Designing a minibinder against a TlpA family disulfide reductase

The target is a TlpA family protein disulfide reductase from Gammaproteobacteria, or possibly one domain of it.

Target sequence: MKKCLLNIVMGSLIFLGGCSKEGNFEFFEGGSLDIDNPGAFLVINYWAKWCAPCREEIPELNALQDEYRNQVIIAGVNFDQPIDTVLHEEKKVLGVLFPTFKIDPRIYLKLPPVTVLPETLILNSDGELLHRLIGPQTKESIAALISEKLTYEKVQPTFREAG

The starting minibinder, 93 residues long: SILEYNRDNFLAMAEYRFQMMRERYRRSGGSEDLDAMARNVRRSVDRALERYLDVLKNEFGVSDRDLRDFRREMNRRVDEIQERIYREALRDA

Folding the sequences together gives this model.
Amino acid sequence: MKKCLLNIVMGSLIFLGGCSKEGNFEFFEGGSLDIDNPGAFLVINYWAKWCAPCREEIPELNALQDEYRNQVIIAGVNFDQPIDTVLHEEKKVLGVLFPTFKIDPRIYLKLPPVTVLPETLILNSDGELLHRLIGPQTKESIAALISEKLTYEKVQPTFREAG
Amino acid sequence: SILEYNRDNFLAMAEYRFQMMRERYRRSGGSEDLDAMARNVRRSVDRALERYLDVLKNEFGVSDRDLRDFRREMNRRVDEIQERIYREALRDA
């Protein structure tokens, strides 16, 4: 049962209620995720069908999801925000096995708009942004980052060009 | 280089958006206003270019001169993409 906070003022009932809902961001595939408390490392990957380096890295992300399933949550954002049927076709063509957000969490995270793809965001289990990575990643490159202690005060993008 | 990477990424996106226009026009049997469609796609591509330039400047420190050169080159390349795909769309219908 969900618990709601209800504030009642002066006997006239003006409800200023906040509800703790399961997940503040929904997936096209069903289900939701609480970005503010994902409970594991959250890897958000921005991808598109036209993005050649995205196609190279998607198998690496699938493998990361499979190998680290209890430590890492992988979620995608399609840059073009296609309708449901187009998204499912593009996921099939590119072999994307991780769920895709219905609404891009980027504005909620107060980040500038995504441009160059792929971009990968890594958040910790408390929803704090640890890394912004521009360019394709590997299973190993992400795994190394999630095992590392962070000393950043500001998160800046890093650029990686894959061959 | 970061400029070459951004060029390739941006142009692939622009190509895709005009090809989606071409496909929509083909499916309509040529009944939609292709000029209006092309203007709408061009506006979306132009807005995307401004975001690319902003990121190149503010996050990668690209000089104002290189940004002007990049903008000019991308505009020229998008003109070519638009003209080519516009003609292809007319042939499809």
């Amino acid at each position: 049962m969900k618990k709601c906070l209800l504030n009642i003022v002066m006997g006239s009932l003006i409800f200023l209620g906040g509800c703790s809902k399961e997940g503040n961001f929904e997936f096209f595939e069903g289900g939701s995720l609480d970005i503010d408390n994902p409970g594991a490392f959250l890897v958000i990957n921005y991808w598109a069908k036209w993005c050649a380096p995205c196609r190279e890295e998607i198998p690496e992300l699938n493998a990361l999801q499979d190998e680290y399933r209890n430590q890492v949550i992988i979620a995608g954002v399609n840059f073009d925000q296609p309708i449901d049927t187009v998204l499912h076709e593009e996921k099939k063509v590119l072999g994307v096995l991780f769920p895709t957000f219905k609404i891009d969490p980027r504005i909620y995270l107060k980040l500038p708009p995504v441009t160059v793809l792929p971009e990968t965001l890594i958040l910790n289990s408390d929803g704090e942004l640890l890394h912004r990575l521009i360019g394709p990643q590997t299973k190993e490159s992400i795994a190394a980052l999630i095992s590392e202690k962070l000393t950043y005060e500001k998160v800046q993008p890093t650029f990686r060009e894959a061959g | 280089s970061i400029l070459e990477y951004n060029r390739d990424n941006f142009l692939a996106m622009a190509e895709y958006r005009f090809q989606m226009m071409r496909e929509r026009y083909r499916r309509s049997g040529g009944s939609e206003d292709l000029d209006a469609m092309a203007r709408n796609v061009r506006r979306s591509v132009d807005r995307a270019l401004e975001r690319y330039l902003d990121v190149l400047k503010n996050e990668f420190g690209v000089s104002d001169r290189d940004l002007r050169d990049f903008r000019r080159e991308m505009n020229r390349r998008v003109d070519e993409i638009q003209e080519r795909i516009y003609r292809e769309a007319l042939r499809d219908a």

The site consists mostly of target loops, including those carrying Trp50 and Thr115 to Leu117, together with strand residues such as Arg132 and Phe159. The binder meets it with helices 1 and 2. All structures and outcomes here are computed, not measured. Substitutions are always in the binder, and each design is built on and compared with the best design so far.

1. Problem: Met13 in helix 1 rests on target Trp50, and Val55 in helix 2 on target Thr115. What does M13L/V55F do? Solution: It gives a better predicted binder, and both substitutions are kept. Leu13 touches target Trp50 and Phe79, while Phe55 spans target Thr115, Val116 and Ile134. Binder Asn9 shifts its packing from target Trp50 to Leu117, and binder Tyr16 loses target Asp80 and its hydrogen bond to Glu90. Wider hydrophobic coverage probably outweighs the losses, though neither substitution is tested alone.

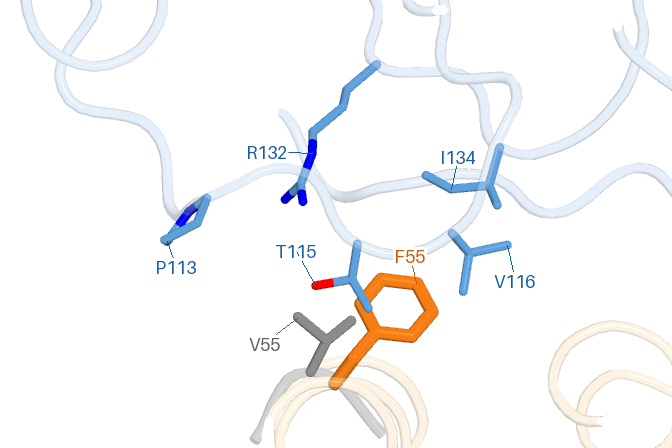
V55F near target Thr115, Val116 and Ile134, with the old side chain gray, the new one orange and target residues blue. Only one of the repeated predictions is pictured each time, with dashes for its possible hydrogen bonds; some don't hold up in repeat predictions, and the text doesn't count them.

2. Problem: In helix 1, Asn6 grazes target Val116 and Ala12 lies against target Trp50. How does N6A/A12E fare? Solution: The pair is expected to help and is carried forward. Ala6 remains marginal, while Glu12 keeps the Trp50 contact and hydrogen-bonds to the backbone of target Ala52. A carboxylate suits a backbone NH, so this bond may explain the gain, although alanine could also stabilize the helix.

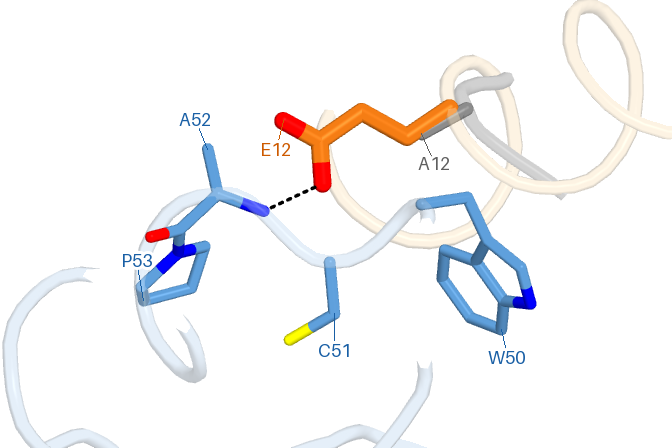
A12E beside target Trp50, Cys51, Ala52 and Pro53.

3. Problem: Ile2 and Tyr16 in helix 1 touch target Phe159 and Trp50, respectively, and Arg51 in helix 2 brushes target Thr115. What follows from I2L/Y16G/R51K? Solution: This is a far poorer predicted binder and is dropped. It has no reliable placement on the target. Glycine removes a packing ring and tends to weaken helices, making it the likeliest of the three suspects.

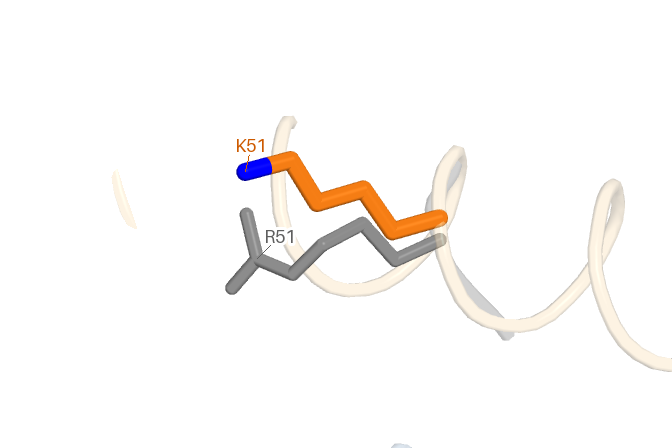
R51K, overlaid on the earlier design's pose, with no target residue near enough to draw.

4. Problem: Glu4 in helix 1 has no lasting target contact, while Phe60 in helix 2 sits against target Ile134, Pro157 and Phe159. What about E4N/F60Y? Solution: Predicted binding is about the same, and design 2 stays. Tyr60 only skims Ile134, and binder Ile2 and Tyr5 lose target Phe159. The contacts do not explain why this costs so little.

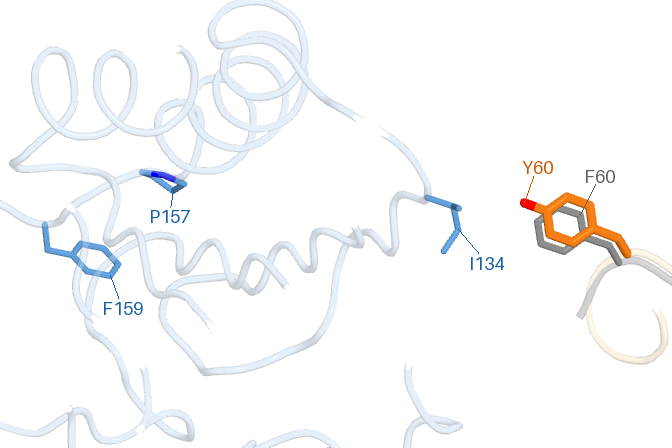
F60Y with target Ile134, Pro157 and Phe159.

5. Problem: Binder Glu12 and Tyr16 both touch target Trp50, and Glu12 also bonds to target Ala52. What is the effect of E12D/Y16W? Solution: It is expected to hurt greatly and is discarded. The binding geometry becomes uncertain. The shorter aspartate may not reach the target backbone, or the bulkier tryptophan may not fit.

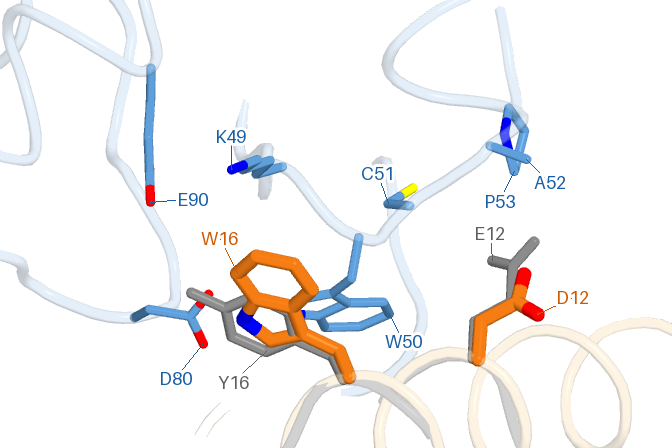
E12D/Y16W on the earlier design's pose, near target Trp50, Ala52, Asp80 and Glu90.

6. Problem: Binder Tyr16 leans on target Trp50, and binder Phe55 covers target Thr115, Val116 and Ile134. How does Y16F/F55M compare? Solution: It is a much poorer predicted binder and is set aside. No dependable complex emerges. Either losing the hydroxyl at 16 or trading a rigid ring for a flexible chain at 55 could be responsible.

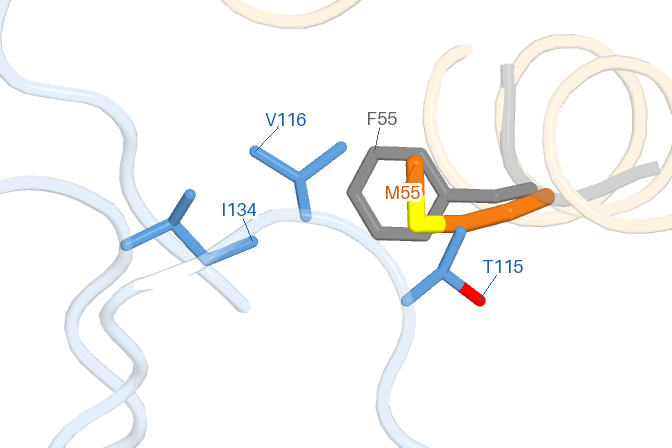
F55M on the earlier design's pose, beside target Thr115, Val116 and Ile134.

7. Problem: What if Y16I/F55I replaces the same two rings, one on target Trp50 and the other on target Thr115, Val116 and Ile134? Solution: Predicted binding is far poorer, so neither substitution stays. The binder cannot be placed with confidence. Hydrophobicity alone seems insufficient at one or both positions, perhaps because branched isoleucine lacks a ring's reach and flat face.

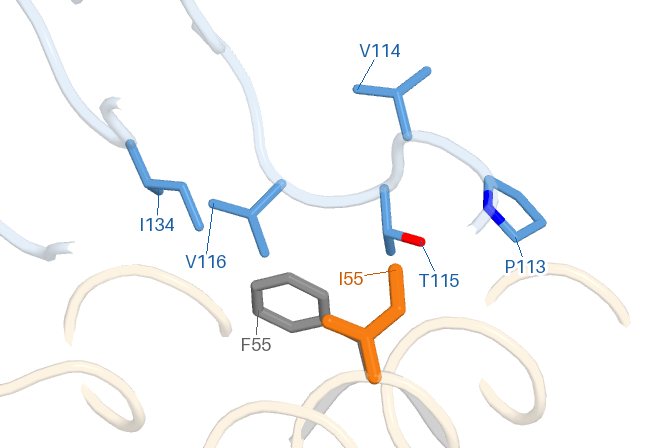
F55I on the earlier design's pose, near target Pro113 to Val116 and Ile134.

8. Problem: In helix 2, Phe55 contacts target Thr115, Val116 and Ile134, while Glu59 forms a salt bridge with target Arg132 and touches Pro157. What does F55R/E59D change? Solution: The pair is expected to hurt and is not kept. Asp59 retains both contacts, but Arg55 lies on target Pro112 and Thr115, leaving Val116 and Ile134. Lost hydrophobic packing is the likely cost.

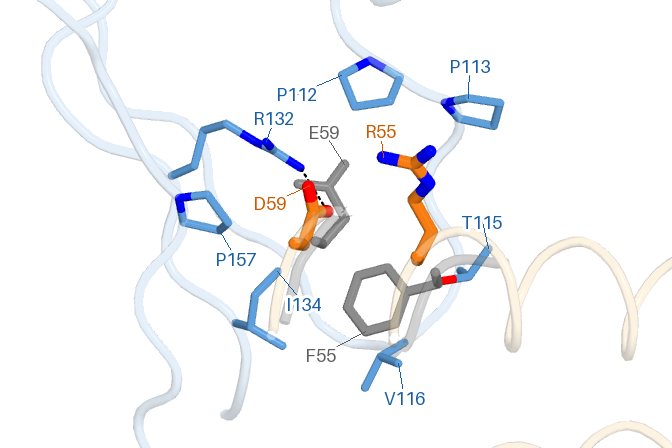
F55R/E59D among target Pro112, Thr115, Val116, Arg132, Ile134 and Pro157.

9. Problem: Binder Tyr16 meets target Trp50, and binder Phe60 meets target Ile134, Pro157 and Phe159. How does Y16F/F60I do? Solution: It makes a far poorer predicted binder and is dropped. Its placement is unreliable. Sharing Y16F with design 6 casts suspicion on the missing hydroxyl, but Tyr16 shows no hydrogen bond to the target in the best design so far, so the cause stays open.

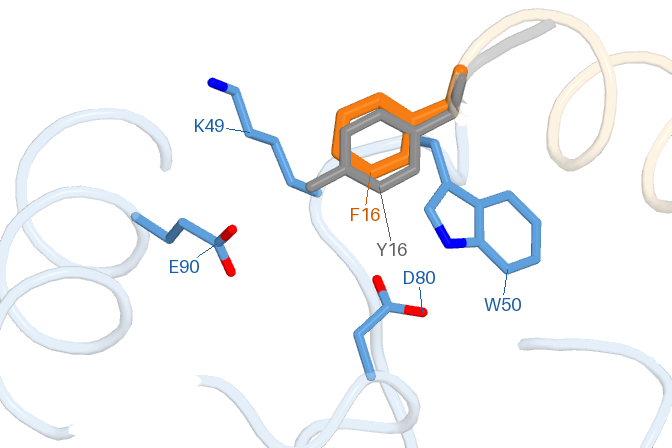
Y16F on the earlier design's pose, with target Lys49, Trp50, Asp80 and Glu90.

10. Problem: In helix 1, Tyr5 and Asn9 both touch target Val116 and hydrogen-bond to the backbone of target Leu117. Tyr5 also contacts target Pro53, Pro136 and Phe159. What comes of Y5F/N9W? Solution: It is expected to hurt badly and is rejected. The new contacts are uncertain, but both bonding groups are gone, and tryptophan may crowd the target loop.

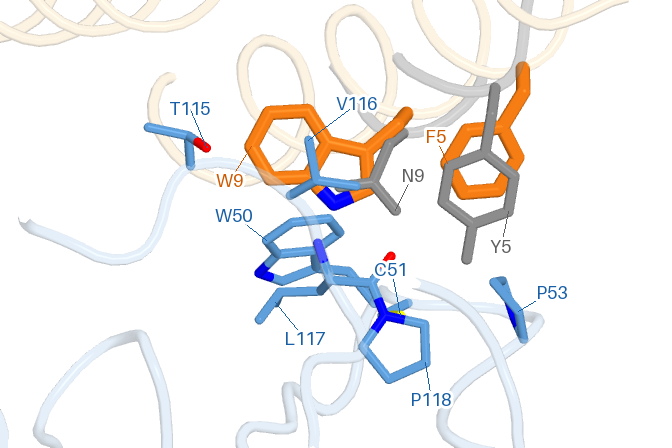
Y5F/N9W near target Trp50, Pro53, Val116 and Leu117.

11. Problem: Binder Phe55 rests on target Thr115, Val116 and Ile134, while Glu73 in helix 3 has no consistent target contact. What does F55K/E73D yield? Solution: The result is a poorer predicted binder, which is not kept. Lys55 forms a salt bridge with target Glu119 but sits near the positive target residues Arg106 and Arg132. Asp73 stays off the interface, and binder Tyr5 gains packing on target Leu117. Repulsion and the missing ring probably outweigh the gains.

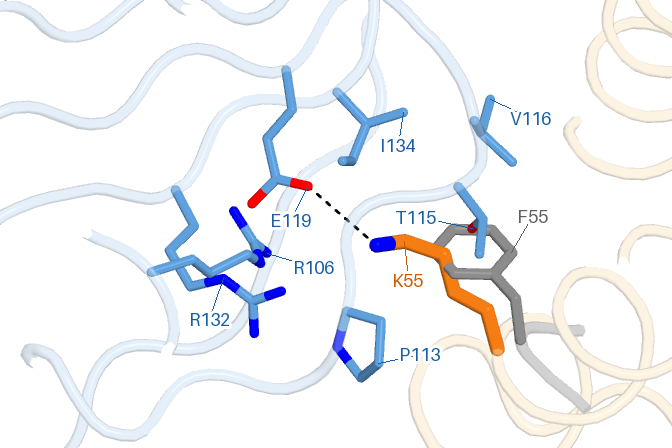
F55K with target Arg106, Val116, Glu119, Arg132 and Ile134.

12. Problem: Binder Tyr16 touches target Trp50. In helix 2, Tyr52 and Phe55 share target Thr115 and Val116, and Phe55 also reaches Ile134. How does Y16K/Y52N/F55W fare? Solution: Predicted binding is much poorer, and all three are discarded. No clear arrangement emerges. Removing two rings and enlarging another may disturb the packing of both helices.

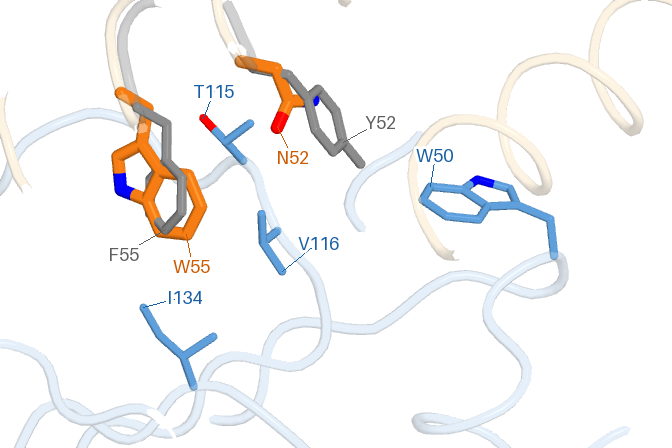
Y52N/F55W on the earlier design's pose, near target Trp50, Thr115, Val116 and Ile134.

13. Problem: Binder Ala6 lightly contacts target Val116, and binder Leu13 sits on target Trp50. What happens with A6W/L13H? Solution: The pair is expected to hurt severely and is left behind. The modelled complex is unreliable. Polar histidine may suit the aromatic patch less than leucine does, or tryptophan may be too large at 6.

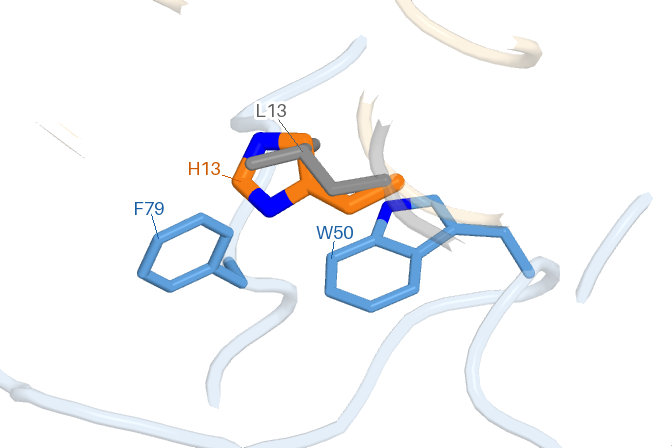
L13H beside target Trp50 and Phe79.

14. Problem: Binder Tyr5 bonds to target Leu117 amid Pro53, Val116, Pro136 and Phe159, and binder Glu12 bonds to target Ala52 while touching Trp50. What does Y5M/E12V do? Solution: It gives a far poorer predicted binder and is dropped. The binder shifts, with Met5 keeping only Val116 and Val12 only Trp50. Losing both backbone hydrogen bonds and much of the ring's packing plausibly explains this.

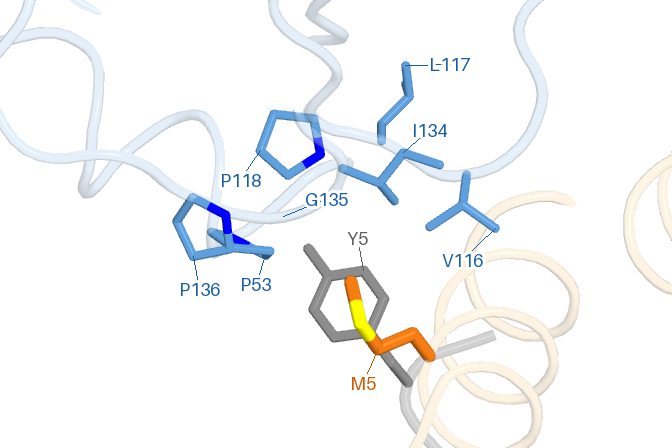
Y5M among target Pro53, Val116, Leu117 and Pro136.

15. Problem: Binder Tyr52 lies on target Thr115 and Val116, and binder Glu59 pairs with target Arg132 and touches Pro157. How does Y52F/E59L compare? Solution: It is expected to hurt greatly and is not adopted. Both new side chains preserve the old packing, but the salt bridge disappears and binder Phe60 loses target Pro157. The lost charge pair is the likelier cause, though the Tyr52 hydroxyl may also matter.

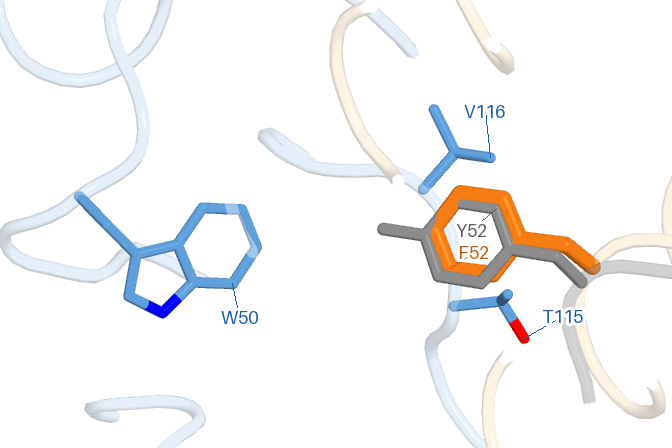
Y52F with target Trp50, Thr115 and Val116.

16. Problem: Ser1, at the binder's tip, makes a backbone hydrogen bond to target Glu161. Binder Tyr16 contacts target Trp50, and binder Arg51 grazes target Thr115. What about S1K/Y16L/R51T? Solution: This much poorer predicted binder is set aside. Its position is uncertain, as in the earlier designs lacking Tyr16, which implicates that substitution without isolating it.

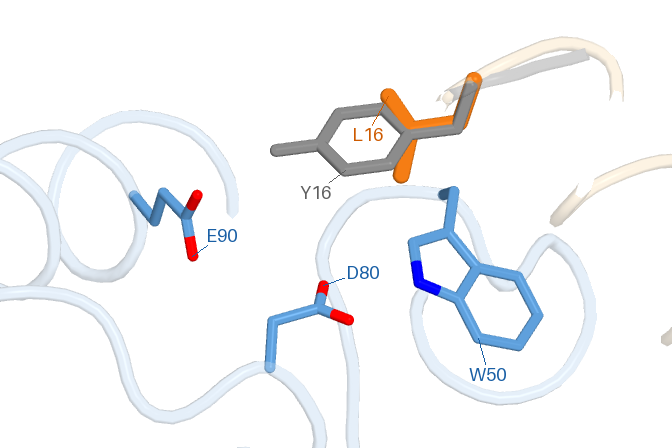
Y16L on the earlier design's pose, near target Trp50, Asp80 and Glu90.

17. Problem: Binder Ile2 touches target Phe159, while Ser31 in a binder loop and Ile85 in helix 3 have no lasting target contact. What follows from I2M/S31G/I85L? Solution: It is a better predicted binder, and all three are kept. Met2 reaches target Val116 as well as Phe159, so its longer chain may fill the site more fully. Gly31 and Leu85 remain off the interface but could contribute through the fold.

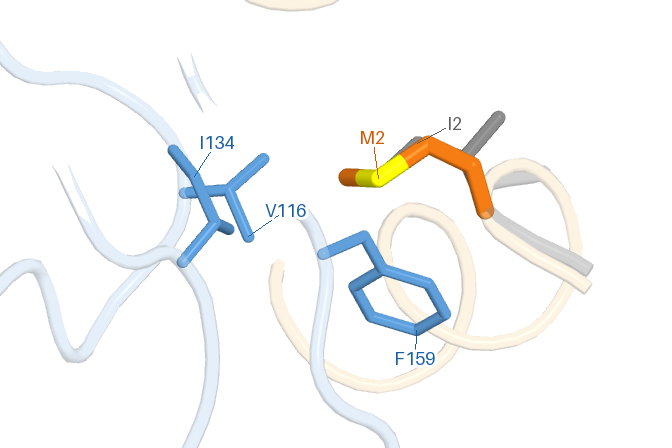
I2M beside target Val116, Ile134 and Phe159.

18. Problem: Gln19 in helix 1 has no regular target partner, while binder Tyr52 touches target Thr115 and Val116 and here bonds to the Thr115 backbone. What is the effect of Q19E/Y52H? Solution: Predicted binding is essentially unchanged, and the pair is not adopted. Glu19 gains no contact, and His52 keeps only the packing on Thr115, suggesting that the hydrogen bond is dispensable.

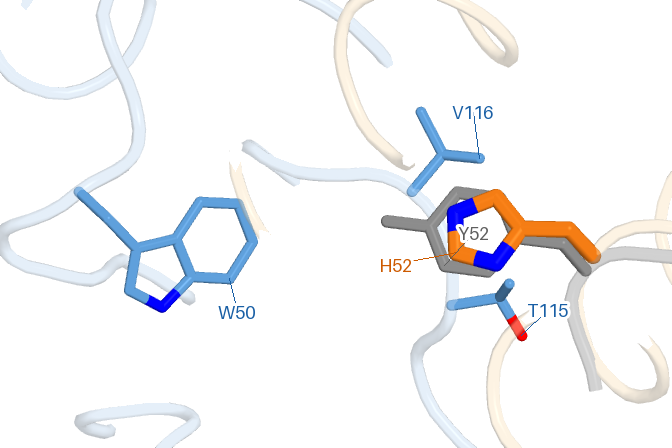
Y52H near target Trp50, Thr115 and Val116.

The best overall is design 17, carrying I2M/N6A/A12E/M13L/S31G/V55F/I85L. It is a far better predicted binder than the start, with a confidently modelled interface.

Final sequence: SMLEYARDNFLELAEYRFQMMRERYRRSGGGEDLDAMARNVRRSVDRALERYLDFLKNEFGVSDRDLRDFRREMNRRVDEIQERLYREALRDA

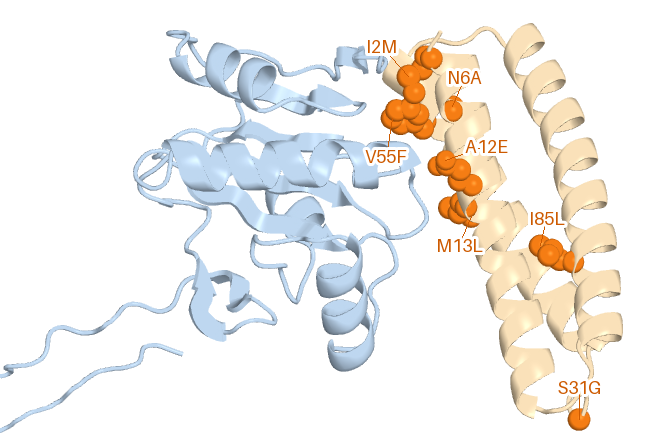
The final complex, with the target pale blue, the binder pale orange and side chains that differ from the start as orange spheres.

The predictions favor hydrophobic packing combined with a few well-placed polar groups. On binder helix 1, that means Tyr5 and Asn9 bonding to the backbone of target Leu117, and Glu12 to that of target Ala52. Binder Leu13 and Tyr16 cover target Trp50, and a long nonpolar Met2 spans target Val116 and Phe159. On helix 2, they favor Phe55 over target Val116 and Ile134, and an acid at 59 facing target Arg132. Binder positions 52 and 60 appear to accept some other rings.

The predictions argue against a positive charge at 55, replacing Tyr16, or removing the polar groups at 5, 9, 12 and 59. Each of these lessons is inferred from substitutions made in combination.